# Editing an antibody against a bacterial transcriptional regulator

The target is a bacterial transcriptional regulator, or possibly one domain of it. The site pairs a hydrophobic patch with a loop of mixed polar and nonpolar residues.

Target sequence: MNPLKPFEERLTSDYLIILDKRIDFSIHTLPIKVTILSTISNETAVFDFMRYFSSYYNLEIINQVDPVVDLYISDFSVSPEVLTSLRINQPIIYVNTRWLESDYVKINDNLAKIARKKFIANKKD

The binder is an antibody Fv with a heavy chain (HC) and a light chain (LC).

Starting design: VH: EVQLVESGGGLIQPGGSLRLSCVVSGFNLDDYRMSWIRQAPGKGLEWVSVIVLGGIINYADSVKGRFTISRDSSQNTLYLQMNSLRAEDTAVYYCARLPTKDQAWGQGTLVTVSS VL: DIQMTQSPSPLSASVGDRVTITCQASQDIKNYLNWYQQKPGKAPKLLIHDAKTLQAGVPSRFSGSGSGTDFTFTISSLQPEDIATYYCQQDYEPPYTFGGGTKVEIK

Computed backbone of the complex, before any changes:
Amino acid sequence: MNPLKPFEERLTSDYLIILDKRIDFSIHTLPIKVTILSTISNETAVFDFMRYFSSYYNLEIINQVDPVVDLYISDFSVSPEVLTSLRINQPIIYVNTRWLESDYVKINDNLAKIARKKFIANKKD
Amino acid sequence: EVQLVESGGGLIQPGGSLRLSCVVSGFNLDDYRMSWIRQAPGKGLEWVSVIVLGGIINYADSVKGRFTISRDSSQNTLYLQMNSLRAEDTAVYYCARLPTKDQAWGQGTLVTVSS
Amino acid sequence: DIQMTQSPSPLSASVGDRVTITCQASQDIKNYLNWYQQKPGKAPKLLIHDAKTLQAGVPSRFSGSGSGTDFTFTISSLQPEDIATYYCQQDYEPPYTFGGGTKVEIK
């Protein structure tokens, strides 16, 4: 079995739709707020993130480490002690500096969970 | 032992520039929110800027475009570069480590902007 | 920006009095509110974080309450050493704004 074949399928736009075909995104769903932490310039990471995900999720990249953040994506390790010091309790996804295909799968899984939570919360109004 | 020591304050004319330094000891400044907070003579506290890990930086609107926060992790030093100084920038400037429960503040350094 | 409205300012009270200071945020800040004490010529000292949690070493006569937009700081029995200016601050989102301060004096 080719271990890369399912990974390649997950990265295609058709595969991302198939992975989460039950997501019924309301066009009125509030943005998923994402902070990208990088040891290098953030601009490349923001561009790649938006290129891959902006057609599937209502996303907002923000420049904050605050309670309003829904998801952190980091290209470097952060110890539990430092996370506590910074009051980071939200999900944090550790990616390789080059953002490997497996990193994008982890990001999508978390975005889908957050999108479902926001969709459910919005419907209970 | 946690210490923060500011320096670089002084008298400067409007339009001038100063760089404030905050040398920290007893902790790694990369692990904390590091802030500049100022207090004009006889006035209240005003948050100025914050730097957090991963390239996250924010400024108060009153200083945006004129002030730049930075750090040198190898020297455990926080900086505030202040350009295009105005009379209303006159204040004591504090360097602070601002986690919610383990805060530390420096003694402050006075910046006076006057003709 | 989140504006923090603090009252009263100033405040005069006698030793032994219960002192109450209020702070109102212009939007919901959950419990992300700090209370500081500042004495003349000194840096501010954090007394309370997360609206209600006392810092280590802070006397039990100090307390905080509230959430959302309305917050209260209380000194149950004012002592002479409590003469200071007190500030609230939100740390929910930047800019991390302070209240205008309440100077507490002995009458």

Numbering runs sequentially along each chain, and residues without an HC or LC label belong to the target. All structures and binding effects here are computed rather than measured, so they may be mistaken.

In the starting model, CDR-H2 covers the patch formed by Leu37, Val65, Phe76 and Leu86. HC Arg33 and LC Tyr96 meet Asp66 in the neighboring loop, while LC Asp91 forms a salt bridge with Arg87.

## Trial 1: HC G54E + LC Y96W

HC G54E + LC Y96W is predicted to diminish binding sharply, so the starting design stays. HC Gly54 makes a backbone hydrogen bond with Ser38, and LC Tyr96 both touches and hydrogen-bonds to Asp66. The variant cannot be placed reliably on the target. Glutamate may crowd a close backbone approach, and tryptophan lacks tyrosine's hydroxyl, but this trial cannot separate their effects.

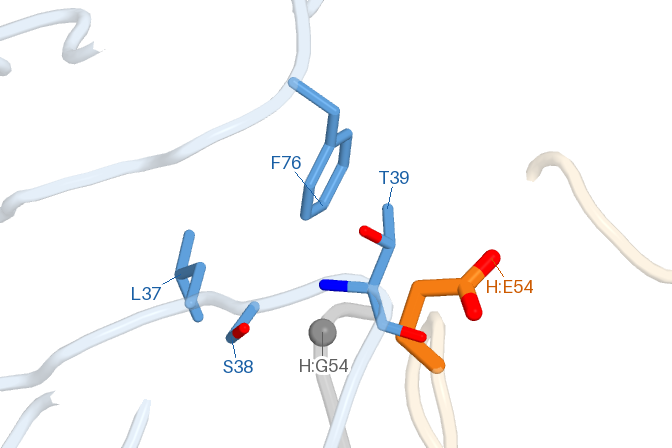
HC G54E overlaid on the earlier pose, with the old residue gray, the new one orange, and target Leu37, Ser38, Thr39 and Phe76 blue. These views use one predicted model apiece and draw its polar contacts as dashes; the description keeps to bonds found in a majority of the models.

## Trial 2: HC P99S

With HC P99S, predicted binding diminishes greatly, and the edit is dropped. HC Pro99, in CDR-H3, only grazes Ser85, and the serine variant has no dependable pose. Contacts do not explain so large a loss, though the rigid proline may help shape its loop.

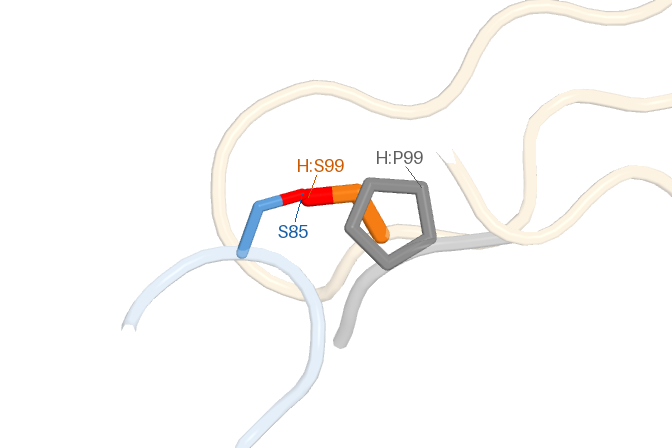
HC P99S overlaid on the earlier pose, beside Ser85.

## Trial 3: HC D31Q + LC Y32E

HC D31Q + LC Y32E is expected to diminish binding steeply and is set aside. Originally, HC Asp31 rests against Val82 and LC Tyr32 against Pro67. The new contacts are too uncertain to read. Aromatic rings pack well on proline, so glutamate could be a poor substitute, but either edit may be responsible.

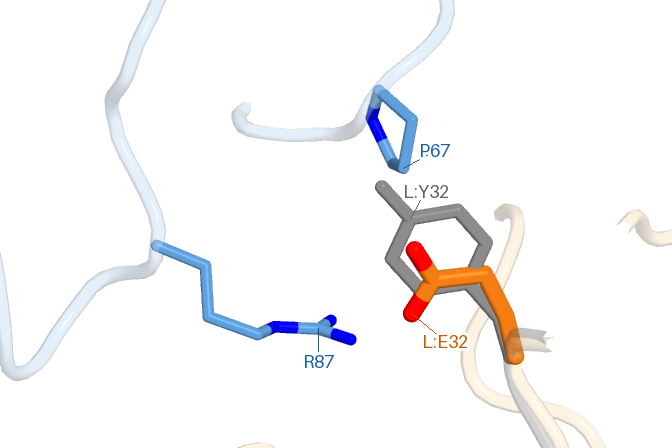
LC Y32E laid onto the earlier pose, near Pro67 and Arg87.

## Trial 4: LC Y96L

LC Y96L alone is predicted to diminish binding severely, and it is not kept. Leucine cannot reproduce the hydrogen bond from LC Tyr96 to Asp66, and no convincing complex emerges. This single edit suggests that a hydrophobic side chain is not enough at this CDR-L3 position.

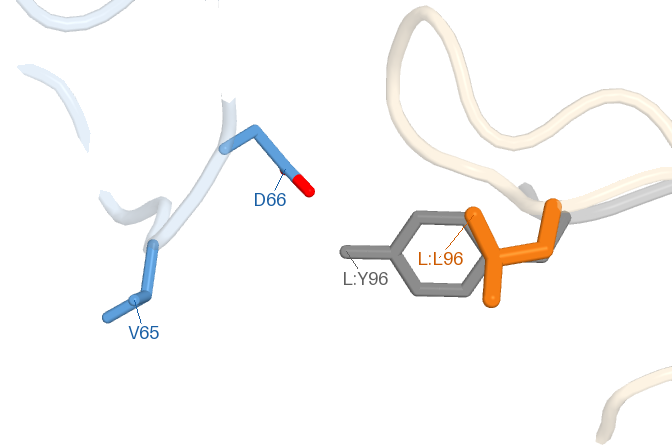
LC Y96L superimposed on the earlier pose, with Val65 and Asp66.

## Trial 5: HC I56S

Predicted binding diminishes sharply with HC I56S, leaving the start as the best design so far. HC Ile56 in CDR-H2 nestles among Thr35, Leu37, Asn63, Gln64 and Val65. The variant's position is unresolved, but small, polar serine probably cannot fill the space that isoleucine occupies between strand and loop.

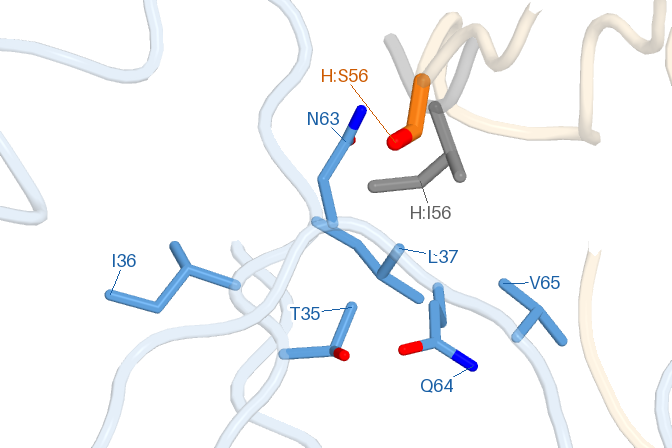
HC I56S overlaid on the earlier pose, among Thr35, Leu37, Asn63, Gln64 and Val65.

## Trial 6: LC P94S

LC P94S is predicted to boost binding and is carried forward. LC Pro94 simply leans on Gln64, whereas serine hydrogen-bonds to Gln64 through its side chain and to Gln64 and Asp66 through its backbone. Replacing proline frees a backbone NH and adds a hydroxyl, which likely suits this polar stretch.

Nearby, LC Tyr92 gains a backbone hydrogen bond with Val68, and LC Glu93 settles against the same residue. HC Arg33 now packs against Leu86, while HC Gly54 loses its bond to Ser38.

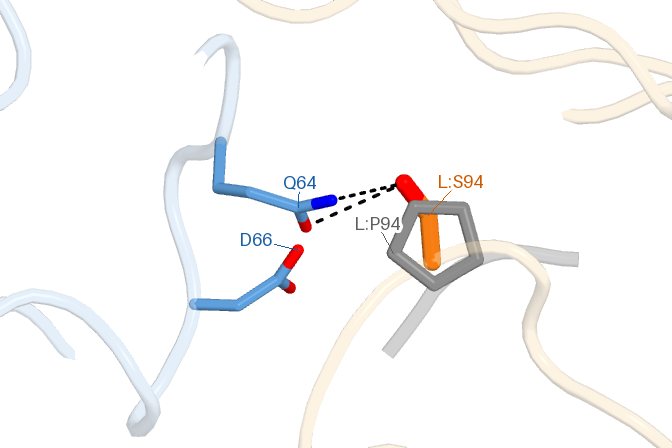
LC P94S beside Gln64 and Asp66.

## Trial 7: HC L53P + HC N58Q

Against the new best design so far, HC L53P + HC N58Q is predicted to diminish binding greatly, and both edits are dropped. HC Leu53 touches Val65, Phe76, Val78 and Leu86, but proline reaches only Leu86. HC Gln58 keeps the hydrogen bond to Asn63's backbone and loses the one to its side chain. HC Asp31 also leaves Val82. Poorer coverage of the hydrophobic patch is a plausible cause, though neither edit is isolated.

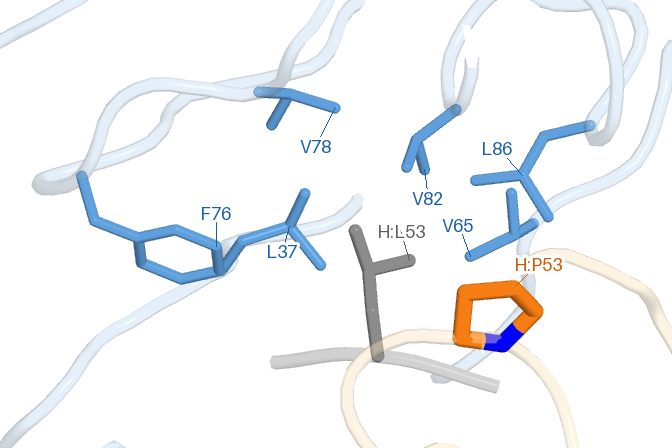
HC L53P with Leu37, Val65, Phe76, Val78, Val82 and Leu86.

## Trial 8: LC Y96N

LC Y96N strongly diminishes predicted binding, so tyrosine stays. No trustworthy pose shows whether the contact with Asp66 survives. Asparagine can donate hydrogen bonds but is much shorter than tyrosine. Taken with the leucine and tryptophan trials, this suggests a need for a ring that holds a hydroxyl at just the distance to meet Asp66.

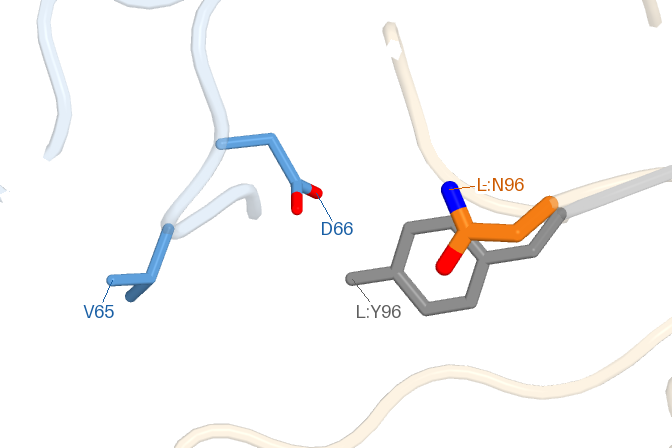
LC Y96N laid onto the earlier pose, near Val65 and Asp66.

## Trial 9: HC R33E + LC S94T

HC R33E + LC S94T is predicted to diminish binding by a wide margin and is discarded. HC Arg33 in CDR-H1 forms a salt bridge with Asp66 and hydrogen-bonds to the backbones of Val65 and Leu86, despite sitting near the positive Arg87.

The variant has no reliable pose. Glutamate would probably repel Asp66 and cannot donate those bonds. Threonine retains the hydroxyl of LC Ser94, but its extra methyl group could also disturb the fit at Gln64 and Asp66.

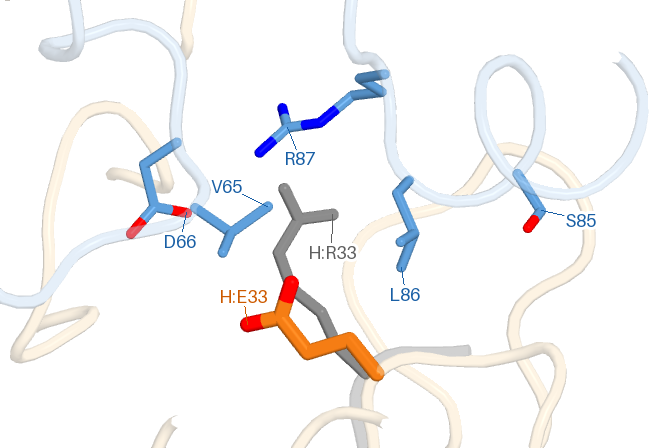
HC R33E overlaid on the earlier pose, with Val65, Asp66, Ser85, Leu86 and Arg87.

## Trial 10: HC L53Q + HC I56M

Under HC L53Q + HC I56M, predicted binding diminishes steeply, and neither edit is kept. HC Gln53 makes no lasting contact with the patch that leucine covers. HC Met56 holds on to Asn63 and Val65 but gives up Thr35, Leu37 and Gln64. HC Asp31 also loses Val82, and HC Asn58 its bond to Asn63's side chain. Glutamine may be too polar here, and flexible methionine may fit less snugly than branched isoleucine.

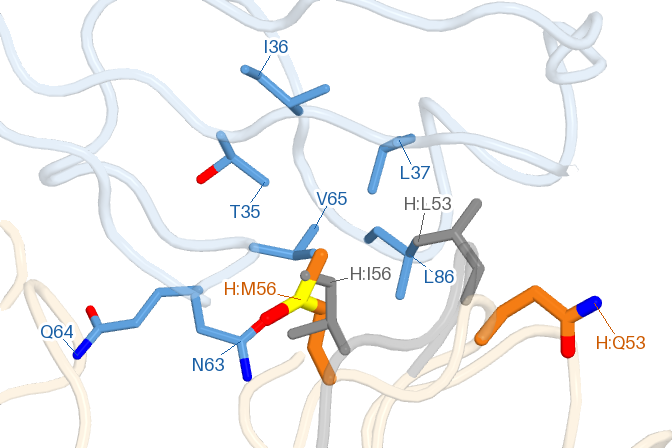
HC L53Q + HC I56M with Thr35, Leu37, Asn63, Gln64, Val65 and Leu86.

## Trial 11: HC R33W + HC N58M

HC R33W + HC N58M is expected to diminish binding severely, so the best design so far stands. Tryptophan cannot replace HC Arg33's salt bridge to Asp66, nor methionine HC Asn58's hydrogen bonds to Asn63. The new complex is too uncertain to inspect, but losing either polar anchor could explain the result.

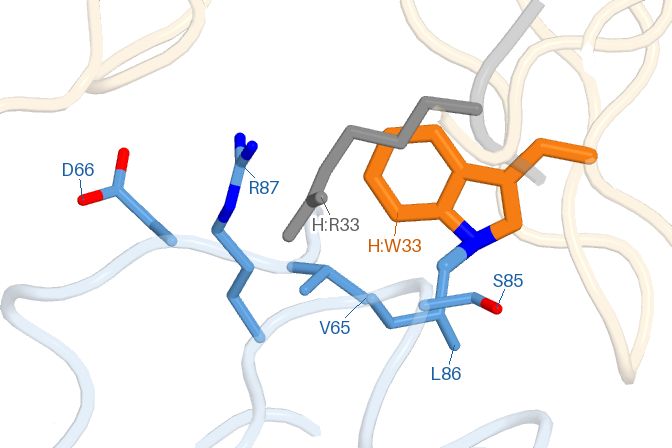
HC R33W with Val65, Asp66, Ser85, Leu86 and Arg87.

## Trial 12: HC D31L + LC Y92I

The prediction for HC D31L + LC Y92I is diminished binding, and the pair is left behind. HC Leu31 trades aspartate's contact with Val82 for a backbone hydrogen bond to Ser85. LC Tyr92 lies against Pro67 and Val68 and bonds to Val68's backbone, while isoleucine only brushes that loop. The looser fit may account for the loss, although the HC edit could contribute.

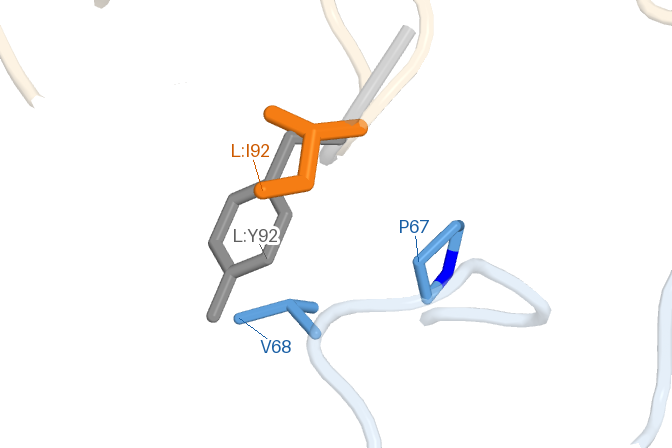
LC Y92I beside Pro67 and Val68.

## Trial 13: HC I57P

HC I57P is predicted to diminish binding and is not adopted. HC Ile57 hydrogen-bonds to Asn63 through its backbone, whereas proline, which has no backbone NH, makes no stable contact.

The interface also shifts. HC Thr100 and HC Lys101 gain hydrogen bonds to Ser85, but HC Tyr32 loses its packing there, as do HC Arg33 and HC Val52 at Leu86. The new bonds apparently do not make up for these losses.

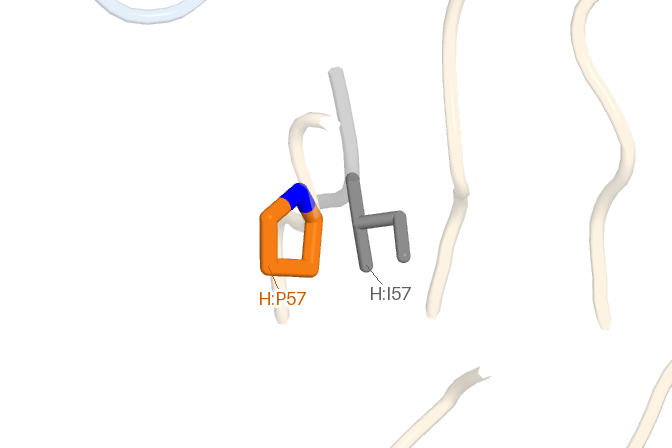
HC I57P, with no target residue near enough to be drawn.

## Trial 14: LC K30R + LC E93S

LC K30R + LC E93S is predicted to boost binding, and both edits are kept. Where LC Lys30 has no consistent partner, arginine hydrogen-bonds to the backbone of Pro67. LC Ser93 preserves the contact with Val68 and adds a hydrogen bond to Gln64, while LC Ser94 gains a side-chain bond to Asp66.

In exchange, HC Leu53 loses Val78, HC Asn58 its bond to Asn63's side chain, and LC Asp91 its backbone bond to Arg87. Better hydrogen bonding along the loop and less negative charge near Asp66 may both help, but neither edit can be credited alone.

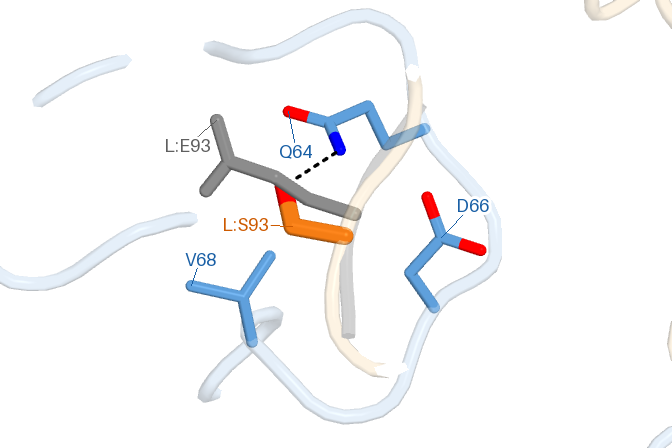
LC E93S with Gln64, Asp66 and Val68.

## The resulting design

The best design overall carries LC K30R + LC E93S + LC P94S and is predicted to bind far better than the start.

Final design: VH: EVQLVESGGGLIQPGGSLRLSCVVSGFNLDDYRMSWIRQAPGKGLEWVSVIVLGGIINYADSVKGRFTISRDSSQNTLYLQMNSLRAEDTAVYYCARLPTKDQAWGQGTLVTVSS VL: DIQMTQSPSPLSASVGDRVTITCQASQDIRNYLNWYQQKPGKAPKLLIHDAKTLQAGVPSRFSGSGSGTDFTFTISSLQPEDIATYYCQQDYSSPYTFGGGTKVEIK

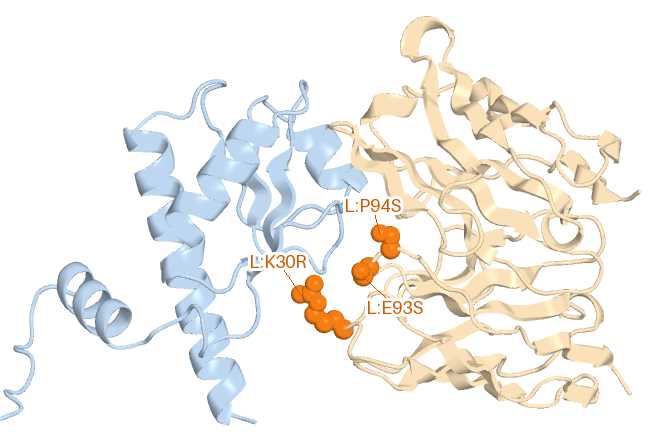
The whole final complex, with the target pale blue, the binder pale orange and side chains that differ from the start as orange spheres.

## What this target wants

At the hydrophobic patch, the predictions favor branched nonpolar side chains: HC Leu53 against Leu37, Phe76 and Leu86, and HC Ile56 between Leu37 and Val65. Beside them, HC Asn58 and the backbone of HC Ile57 hold Asn63.

Along the loop from Gln64 to Val68, they favor well-placed hydrogen-bond donors. Positive HC Arg33 and the hydroxyl of LC Tyr96 anchor Asp66. Small, polar LC Ser94 adds to that network, as does the pairing of LC Arg30 with LC Ser93. Aromatic LC Tyr32 and LC Tyr92 cover the Pro67 and Val68 end. Acidic LC Asp50 and LC Asp91 pair with Arg87, though no trial tests them.

The clearest things to avoid come from single edits: replacing LC Tyr96 with leucine or asparagine, putting serine in place of HC Ile56 or HC Pro99, and introducing proline at HC position 57. Paired edits also caution against removing HC Arg33's positive charge or giving up HC Leu53's nonpolar reach. Overall, the predictions favor preserving the HC contacts while extending the LC's hydrogen bonding to the target loop.